# Fitting a nanobody to an Fe2OG dioxygenase domain

A phenylalanine on a loop, just past the end of a helix, was the landmark of this binding site, with several leucines and arginines nearby. It belonged to the target, an Fe2OG dioxygenase domain-containing protein from Betaproteobacteria, and the binder was a 117-residue nanobody. All interfaces were computer models, and all effects on binding were predicted from them rather than measured.

Target sequence: MTAHLTDALLERGWVVDTTLFSREDVAALRVACEAEWRDGKFHEAATGRAEGQRRRAEIRSDSVLWLDEARPSPALSRYFAILDEIRVAVNRQLFLGLHDLEAHFAVFPEGTFYKKHLDRFRDDDARTLTAVLYLNEAWQPENGGQMRLYLDEDCTDYRDIEPEAGTLALFLSGRFWHEVLPARCPRLSVTGWFRRRNESLPW

Starting nanobody: EVQLVESGGGLVQPGRSLTLSCAASGSTISDYIMGWYRQAPGKQRELVAAIKGGSINYADSVKGRFTISRDNAKNSIYLQMNSLRPEDTALYYCARLSLGPGGQNYWGQGTQVTVSS

The predicted pose of the binder on its target:
């Protein structure tokens, strides 16, 4: 089930999958995300880490709701179970030492974006593998909102990934610059970051 | 240009031992994840052993039989393979893995290990 993910990650460091999450899995997550959005549970996203975090609307303008793996809803239980299978497979094949996951729902309302960045910013940032699951049905290219994944350090070669429901993007967090282009419709996703233990720990 | 060159493969009888070597050139290996992978005909490439700094990990199928080691002075890694079995027959690859910006994984050409009576 996960062999194609680990092969692609080993070969090039990123992969796009449309098979791992069922239509039912995605629908349940979308309903949960929409309900929390309507209930006002989201907060404007911050940039930076730890005590340096702050909102920078000129850099990112999405809203997020951090998820609690310890008390998952049924929809989230399935999401976390699938990501744990990925964690185990990646650890066995790439020896990345993935220990845990931090994840949030993200909503990009109409007109919002996230400028080019890396998910792992410094050596003391534990984020190692990024997983983005998109929840938007029948997304049209003119809606914008693509995740632009830059394939080289100079950011001259790239792939645009449409945020279509059931699309899972995985990429090494410290390796690939990326951005979210301005969205013309609300754009929903679940973003998770697999983290390593402290730098001296085994894989 | 980073190059990895494997050596030490061959035909051996079950129960015997073999040592694989991988010499790196064009870059040091000390700061990278270095690993041995293997691929049998018709099968997916699988991790055998990996080393980063002082940390080592092995596939379950080889624990207790195989030992990975690194010699930074020779810019090389090794795989000592003891108690070889027919199912260990494969093309063995050396790899250097990178996680950072502009990072690229490097692979050797492979060295064949055949375990057959």
């Amino acid at each position: 089930m996960t062999a194609h993910l680990t092969d692609a990650l080993l070969e090039r460091g990123w992969v796009v999958d449309t098979t791992l999450f069922s239509r039912e899995d995605v629908a349940a997550l979308r309903v949960a995300c929409e309900a929390e959005w309507r209930d006002g549970k989201f907060h404007e996203a911050a940039t930076g880490r730890a005590e340096g975090q702050r909102r920078r609307a000129e850099i990112r303008s999405d809203s997020v709701l951090w998820l609690d793996e310890a008390r998952p809803s049924p929809a989230l239980s399935r999401y976390f179970a699938i990501l744990d299978e990925i964690r185990v497979a990646v650890n066995r094949q790439l020896f990345l030492g993935l220990h845990d996951l931090e994840a949030h729902f993200a909503v990009f309302p109409e007109g919002t974006f996230y400028k080019k960045h890396l998910d792992r910013f410094r050596d003391d940032d534990a984020r190692t593998l990024t997983a983005v699951l998109y929840l938007n049905e029948a997304w049209q290219p003119e809606n914008g909102g693509q995740m632009r994944l830059y394939l080289d350090e100079d950011c001259t070669d790239y792939r645009d990934i449409e945020p279509e429901a059931g699309t899972l993007a995985l990429f090494l967090s410290g390796r690939f610059w990326h951005e979210v282009l301005p969205a013309r419709c609300p754009r929903l996703s679940v973003t998770g970051w697999f983290r390593r233990r402290n730098e001296s720990l085994p894989w | 240009e980073v190059q990895l060159v494997e050596s030490g493969g061959g035909l051996v009888q079950p129960g015997r031992s073999l040592t694989l070597s991988c010499a790196a050139s064009g870059s040091t290996i000390s700061d990278y994840i270095m690993g041995w992978y293997r691929q049998a005909p018709g099968k997916q490439r699988e991790l055998v052993a990996a080393i980063k700094g002082g940390s080592i990990n092995y596939a379950d199928s080889v624990k207790g039989r195989f030992t990975i080691s690194r010699d930074n002075a020779k810019n090389s890694i090794y795989l000592q393979m003891n108690s070889l079995r027919p199912e260990d027959t494969a093309l063995y690859y050396c790899a250097r893995l990178s996680l950072g910006p502009g990072g690229q994984n490097y692979w050797g050409q492979g060295t064949q290990v055949t375990v057959s009576s």

Numbering runs sequentially along each chain, without an antibody scheme. At the start, the binder's second recognition loop, CDR2, lay against that phenylalanine, target Phe95. Its third, CDR3, reached target Leu10, Leu172 and Arg175, while its framework met the target helices bearing Leu10 and Gln93. Every replacement was made in the binder, on the best design so far.

## 1. p.Asn105Leu

The p.Asn105Leu form of the binder was predicted to grip the target far less tightly. In CDR3, Asn105 had hydrogen-bonded to the backbone of target Leu10. Leucine is similar in size, but its side chain cannot make that bond, which may explain why the variant could not be placed reliably. It was dropped.

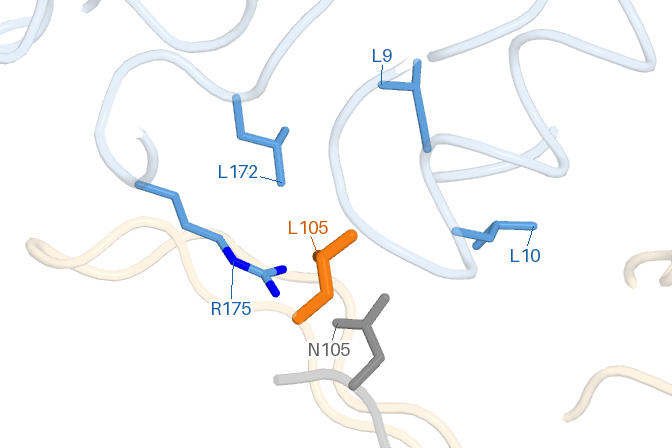
The p.Asn105Leu replacement, with the old side chain in gray, the new one in orange, and target Leu9, Leu10, Leu172 and Arg175 in blue. Each close-up shows one of several predicted models, with close polar atoms joined by dashes; the text goes by what most predictions agree on, which may be fewer bonds.

## 2. p.Gly100Lys/p.Gly103Tyr

Against the best design so far, the p.Gly100Lys/p.Gly103Tyr variant lost heavily on predicted affinity. In CDR3, Gly100 had grazed target Gly174 and Arg175, and the backbone of Gly103 had hydrogen-bonded to that arginine. No trustworthy pose emerged, and the pair was discarded. Glycine permits tight turns and close approaches, so either larger side chain might have disturbed the loop.

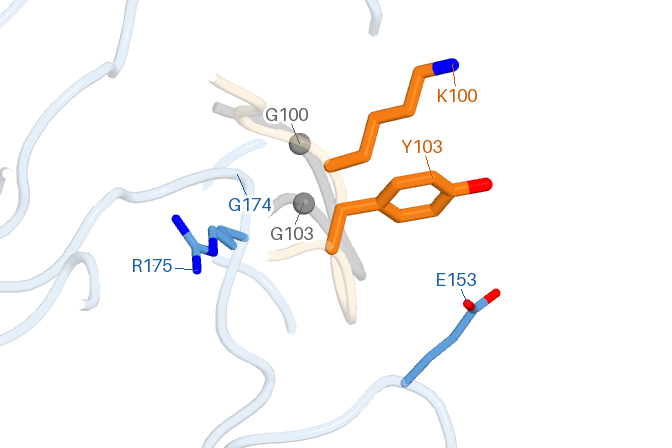
The p.Gly100Lys/p.Gly103Tyr replacements with target Glu153, Gly174 and Arg175.

## 3. p.Asn105Asp

The p.Asn105Asp variant lost much of its predicted affinity. It too had no dependable pose and was set aside. Aspartate has nearly the shape of asparagine but lacks the amide that can donate a hydrogen bond to the backbone of target Leu10. Together with the leucine result, this suggested that binder position 105 needed a donor.

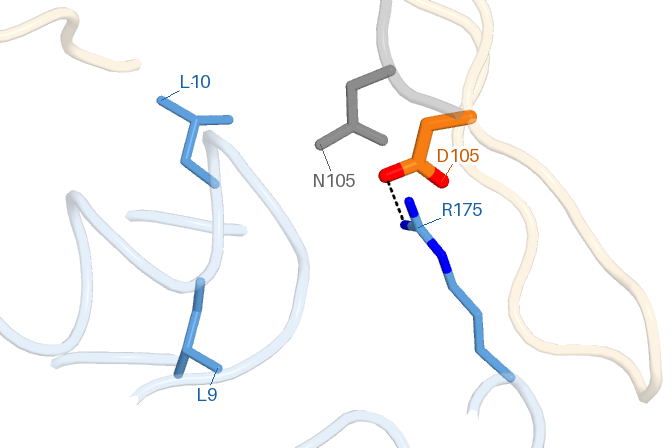
The p.Asn105Asp replacement with target Leu9, Leu10 and Arg175.

## 4. p.Lys52Glu

The p.Lys52Glu form was predicted to grip the target more tightly. In CDR2, Lys52 had rested against target Trp203 but held its positive charge near target Arg196. Glutamate formed a salt bridge with that arginine, probably turning repulsion into attraction.

In CDR3, Leu99 gained a backbone-to-backbone hydrogen bond with target Arg175 and left target Leu96, while binder Pro101 came away from target Gly174. Glu52 was carried forward.

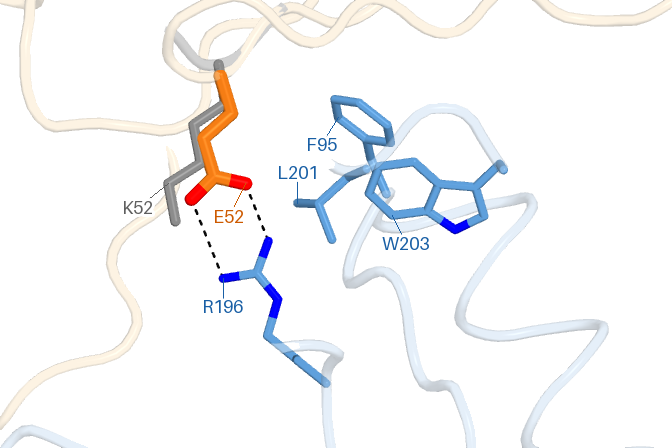
The p.Lys52Glu replacement with target Phe95, Arg196, Leu201 and Trp203.

## 5. p.Ser55Arg

Against the best design so far, the p.Ser55Arg variant won on computed affinity. Ser55 in CDR2 had scarcely reached target Phe95, whereas arginine lay against it and hydrogen-bonded to its backbone. A long side chain ending in donors can do both jobs, and these apparently outweighed placing a positive charge near target Arg196. Arg55 was kept.

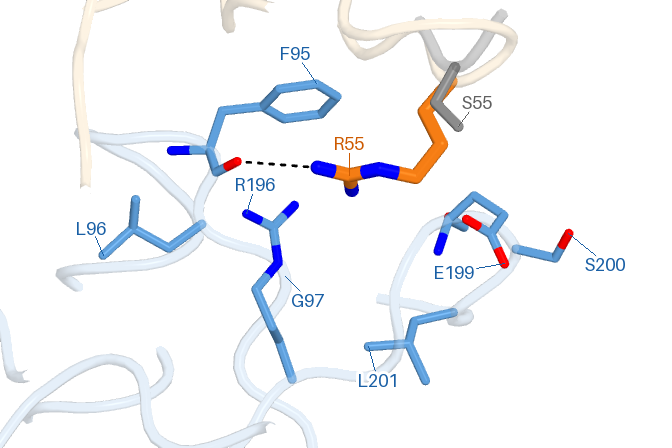
The p.Ser55Arg replacement with target residues including Phe95, Leu96, Gly97 and Arg196.

## 6. p.Ala50Trp/p.Gly102Arg

The p.Ala50Trp/p.Gly102Arg variant suffered a large loss of predicted affinity. Trp50 in CDR2 touched target Phe95, as alanine had, and Arg102 in CDR3 settled against target Glu153, which glycine had only brushed. Binder Leu97 and Leu99 also reached Phe95.

However, binder Tyr37 and Leu47 lost their hydrogen bonds to target Gln93, and binder Arg55 no longer lay against Phe95. The bulky tryptophan may have wedged this region apart, though its effect was not isolated. Neither replacement was kept.

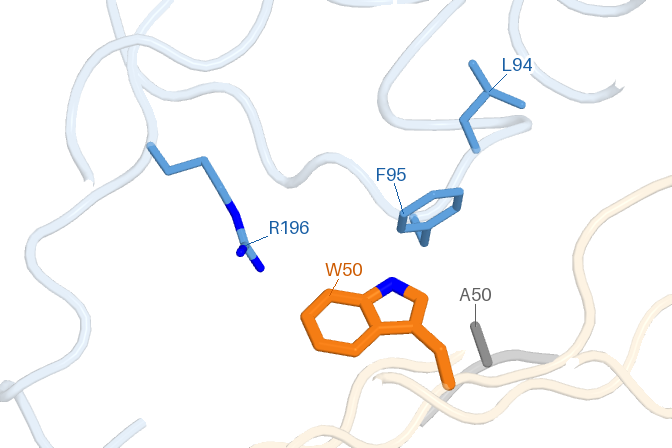
The p.Ala50Trp replacement with target Leu94, Phe95 and Arg196.

## 7. p.Ser98Asp/p.Gln104Arg

The p.Ser98Asp/p.Gln104Arg form was expected to hold the target more tightly. In CDR3, Ser98 had only skimmed target Leu172 and Arg175, while Asp98 made a backbone hydrogen bond to Arg175. Binder Arg104, like the glutamine before it, hardly met that residue.

Binder Ile33 and Leu99 gained contact with target Leu96, and binder Asn105 added a hydrogen bond to the backbone of target Leu9, although binder Leu97 left target Leu10. The pair may have seated the loop better, but the credit could not be divided. Both were carried forward.

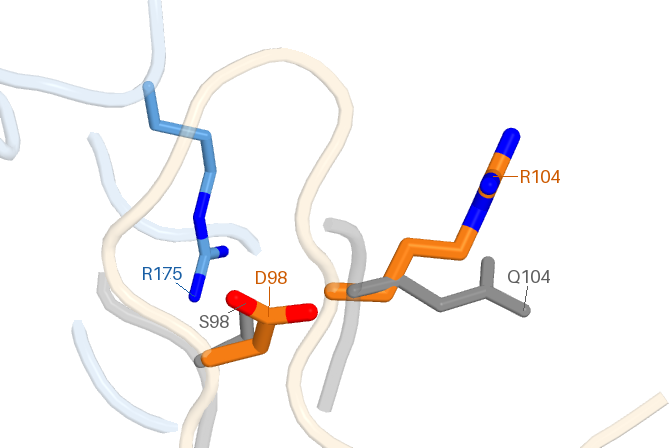
The p.Ser98Asp/p.Gln104Arg replacements with target Arg175.

## 8. p.Arg55Ser/p.Asn57Lys

Against the best design so far, the p.Arg55Ser/p.Asn57Lys variant lost on modelled affinity. Both original CDR2 residues had leaned on target Phe95 and Trp203. Ser55 touched target Leu201 instead and lacked the hydrogen bond to Phe95, while Lys57 stayed on Phe95 and bonded to the backbone of target Asn91. Binder Ile33 also left target Leu96. The new contacts apparently did not repay the losses, and the pair was dropped.

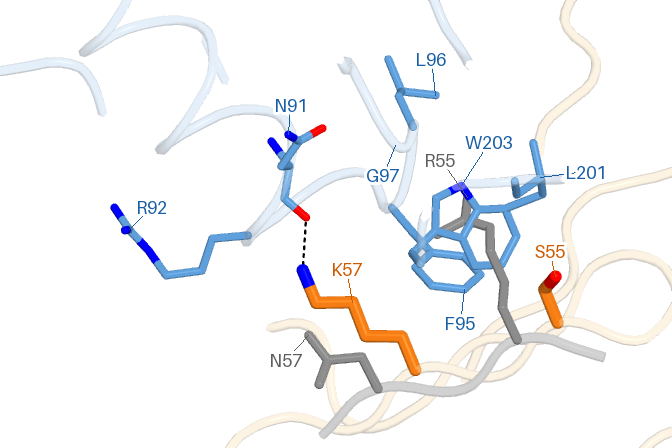
The p.Arg55Ser/p.Asn57Lys replacements with target residues including Asn91, Phe95, Leu201 and Trp203.

## 9. p.Ala50Asp

The p.Ala50Asp variant was predicted to lose a great deal of affinity. Ala50 in CDR2 had sat against target Phe95, and with aspartate no convincing pose was found. Burying a charge beside a nonpolar ring strips away its water without supplying a partner, a plausible cause here. Alanine stayed.

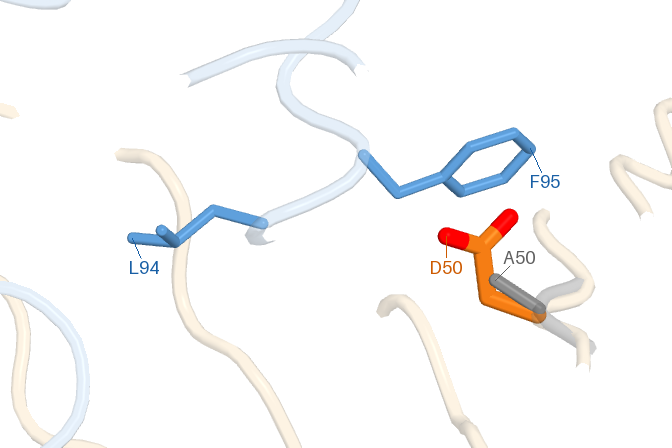
The p.Ala50Asp variant superimposed on the earlier design's pose, with target Leu94 and Phe95.

## 10. p.Gly103Trp

The p.Gly103Trp form was computed to grip the target less tightly. Tryptophan preserved this CDR3 position's backbone hydrogen bond to target Arg175 and added packing against target Leu172 and Arg175. Yet binder Asp98 lost its bond to Arg175, and binder Asn105 lost its bonds to target Leu9 and Arg175. The added bulk seemed to cost its neighbours more than it contributed, so glycine remained.

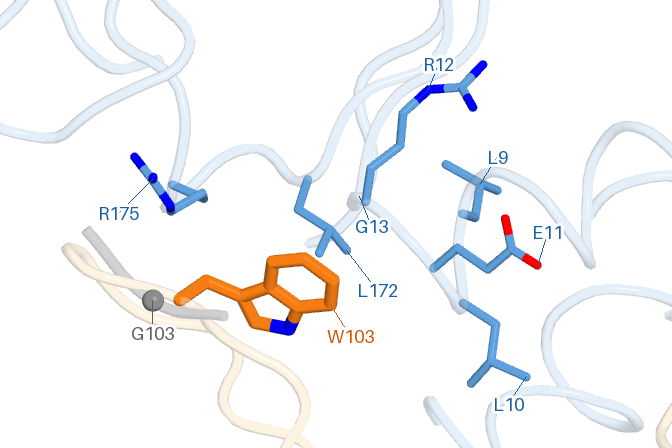
The p.Gly103Trp replacement with target residues including Leu9, Leu10, Leu172 and Arg175.

## 11. p.Arg55Tyr

Against the best design so far, the p.Arg55Tyr variant fell behind on predicted affinity. Arginine in CDR2 had lain along target Phe95 and Trp203 and bonded to the Phe95 backbone. Tyrosine made only glancing contact with Phe95, and binder Ile33 parted from target Leu96. Although aromatic rings often pair well, this rigid one probably could not follow arginine's flexible path. Arg55 was retained.

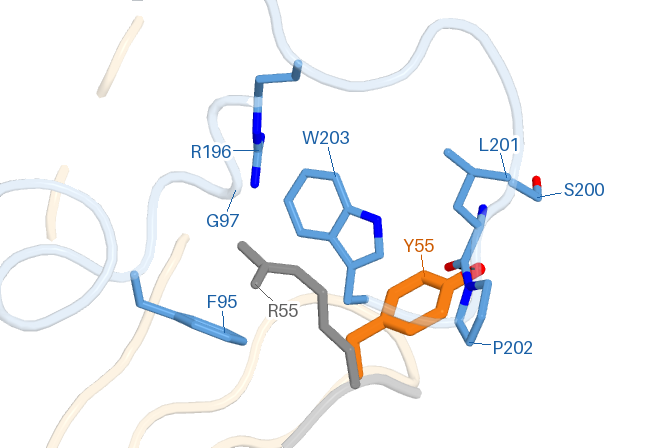
The p.Arg55Tyr replacement with target residues including Phe95, Arg196 and Trp203.

## 12. p.Leu97Ile

The p.Leu97Ile variant kept roughly the same predicted affinity. Both side chains at this CDR3 position rested on target Leu94, although binder Leu99 lost contact with target Leu96 in the variant. Nonpolar bulk seemed to matter more here than where the side chain branched. With no clear gain, Leu97 stayed.

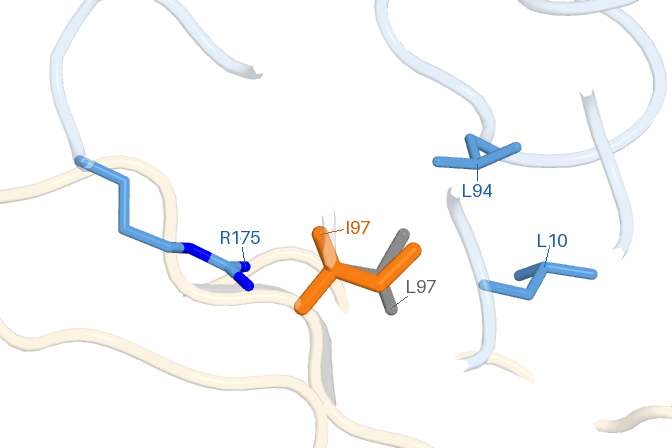
The p.Leu97Ile replacement with target Leu10, Leu94 and Arg175.

## 13. p.Asp98Trp

The p.Asp98Trp form was predicted to hold the target much less tightly. Tryptophan lost this CDR3 position's backbone hydrogen bond to target Arg175 and merely grazed that residue. Binder Ile33 left target Leu96, and binder Asn105 lost its bond to target Leu9. Exchanging a small acid for a large neutral ring may have unseated the loop. The replacement was discarded.

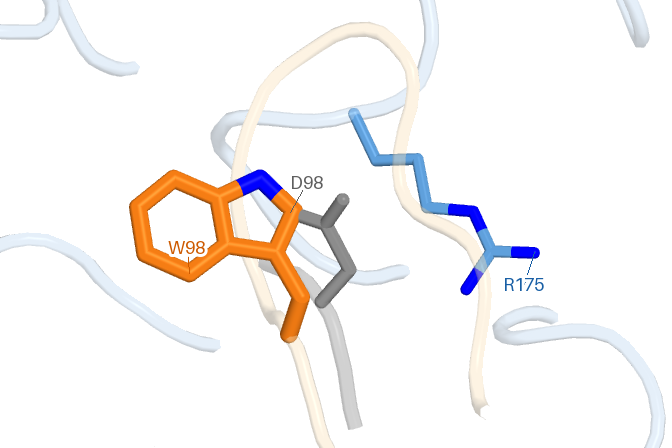
The p.Asp98Trp replacement with target Arg175.

## 14. p.Ile51Leu

Against the best design so far, the p.Ile51Leu variant about tied on computed affinity. This CDR2 residue had only marginal contact with target Phe95 in either form, so a swap between similar side chains presumably changed little at the interface. Ile51 remained.

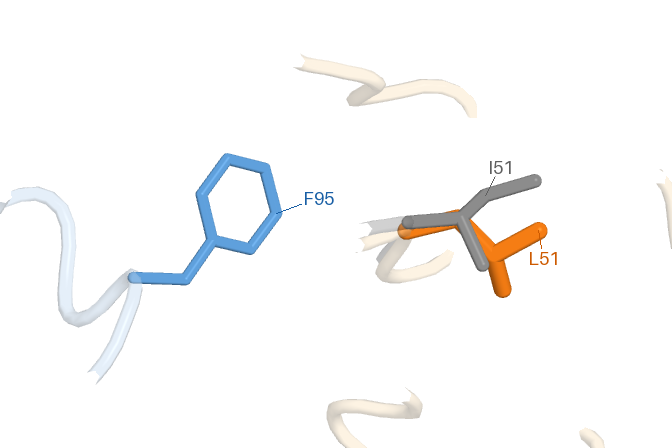
The p.Ile51Leu replacement with target Phe95.

## 15. p.Arg55Tyr/p.Gly103Asn

The p.Arg55Tyr/p.Gly103Asn variant lost predicted affinity by a wide margin. The binder shifted on the target. In CDR2, Tyr55 met target Leu201 in place of Phe95 and Trp203, and in CDR3, Asn103 brushed target Glu11 instead of bonding to target Arg175.

Binder Asp98 traded its backbone bond to Arg175 for a salt bridge, and binder Leu99 reached target Leu10 and Leu94, but binder Ile33 and Leu97 left target Leu96 and Leu94, respectively. Tyrosine alone had cost less, suggesting that Asn103 added to the damage. Neither was kept.

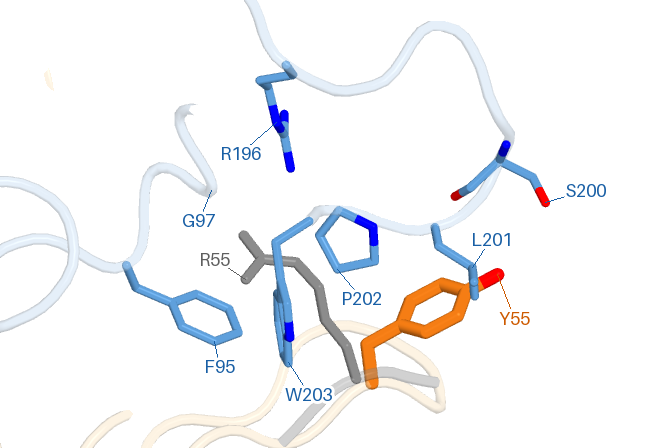
The p.Arg55Tyr replacement with target residues including Phe95, Leu201 and Trp203.

## 16. p.Asp98Ala

The p.Asp98Ala form was modelled as gripping the target far less tightly. Alanine preserved the CDR3 backbone hydrogen bond to target Arg175, and binder Leu97 regained target Leu10. However, binder Ile33 and Leu99 left target Leu96, and binder Asn105 lost its bond to target Leu9.

The position's own contact did not explain so large a drop. Since both small and large neutral replacements fared badly, aspartate's charge or polarity may have helped shape the loop beside Arg175. Asp98 stayed.

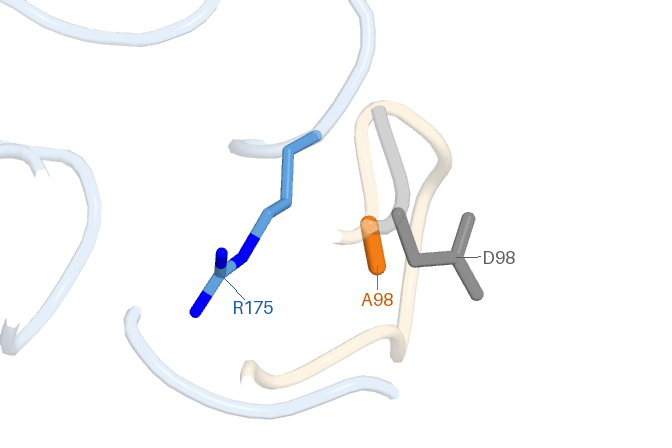
The p.Asp98Ala replacement with target Arg175.

## The resulting design

The best design overall was variant 7, which carried p.Lys52Glu/p.Ser55Arg/p.Ser98Asp/p.Gln104Arg. It was predicted to bind far better than the starting nanobody, and its interface was modelled with confidence.

Final nanobody: EVQLVESGGGLVQPGRSLTLSCAASGSTISDYIMGWYRQAPGKQRELVAAIEGGRINYADSVKGRFTISRDNAKNSIYLQMNSLRPEDTALYYCARLDLGPGGRNYWGQGTQVTVSS

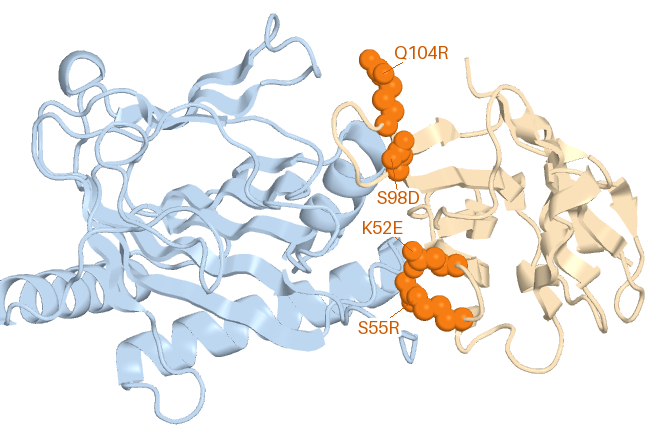
The whole final complex, with the target in pale blue, the binder in pale orange and the side chains that differ from the start as orange spheres.

## What this target wants from a binder

Around target Phe95, the predictions favored a small nonpolar residue at binder position 50 and a long hydrogen-bond donor, arginine, at 55, with binder Ile33 and Asn57 completing the packing. Opposite target Arg196, they favored an acid at binder position 52.

Around target Arg175, they favored a CDR3 offering backbone hydrogen bonds from positions 98, 99 and 103. That meant aspartate at 98, glycine at 103 and an amide at 105 to reach the backbone of target Leu9 and Leu10. Binder Arg104 was never tested alone, so its value remained open.

Binder Leu99 covered target Leu96 and Leu172, while framework Tyr37, Arg45, Leu47 and Trp107 between them held target Leu10 and Gln93, though none of these was varied. Leucine and isoleucine served about equally at binder positions 51 and 97.

The predictions argued against charge, and perhaps bulk, at binder position 50, and against giving up Arg55, Asp98, Gly103 or the donor at 105. They also disfavored large side chains that gained packing at the expense of their neighbours' hydrogen bonds.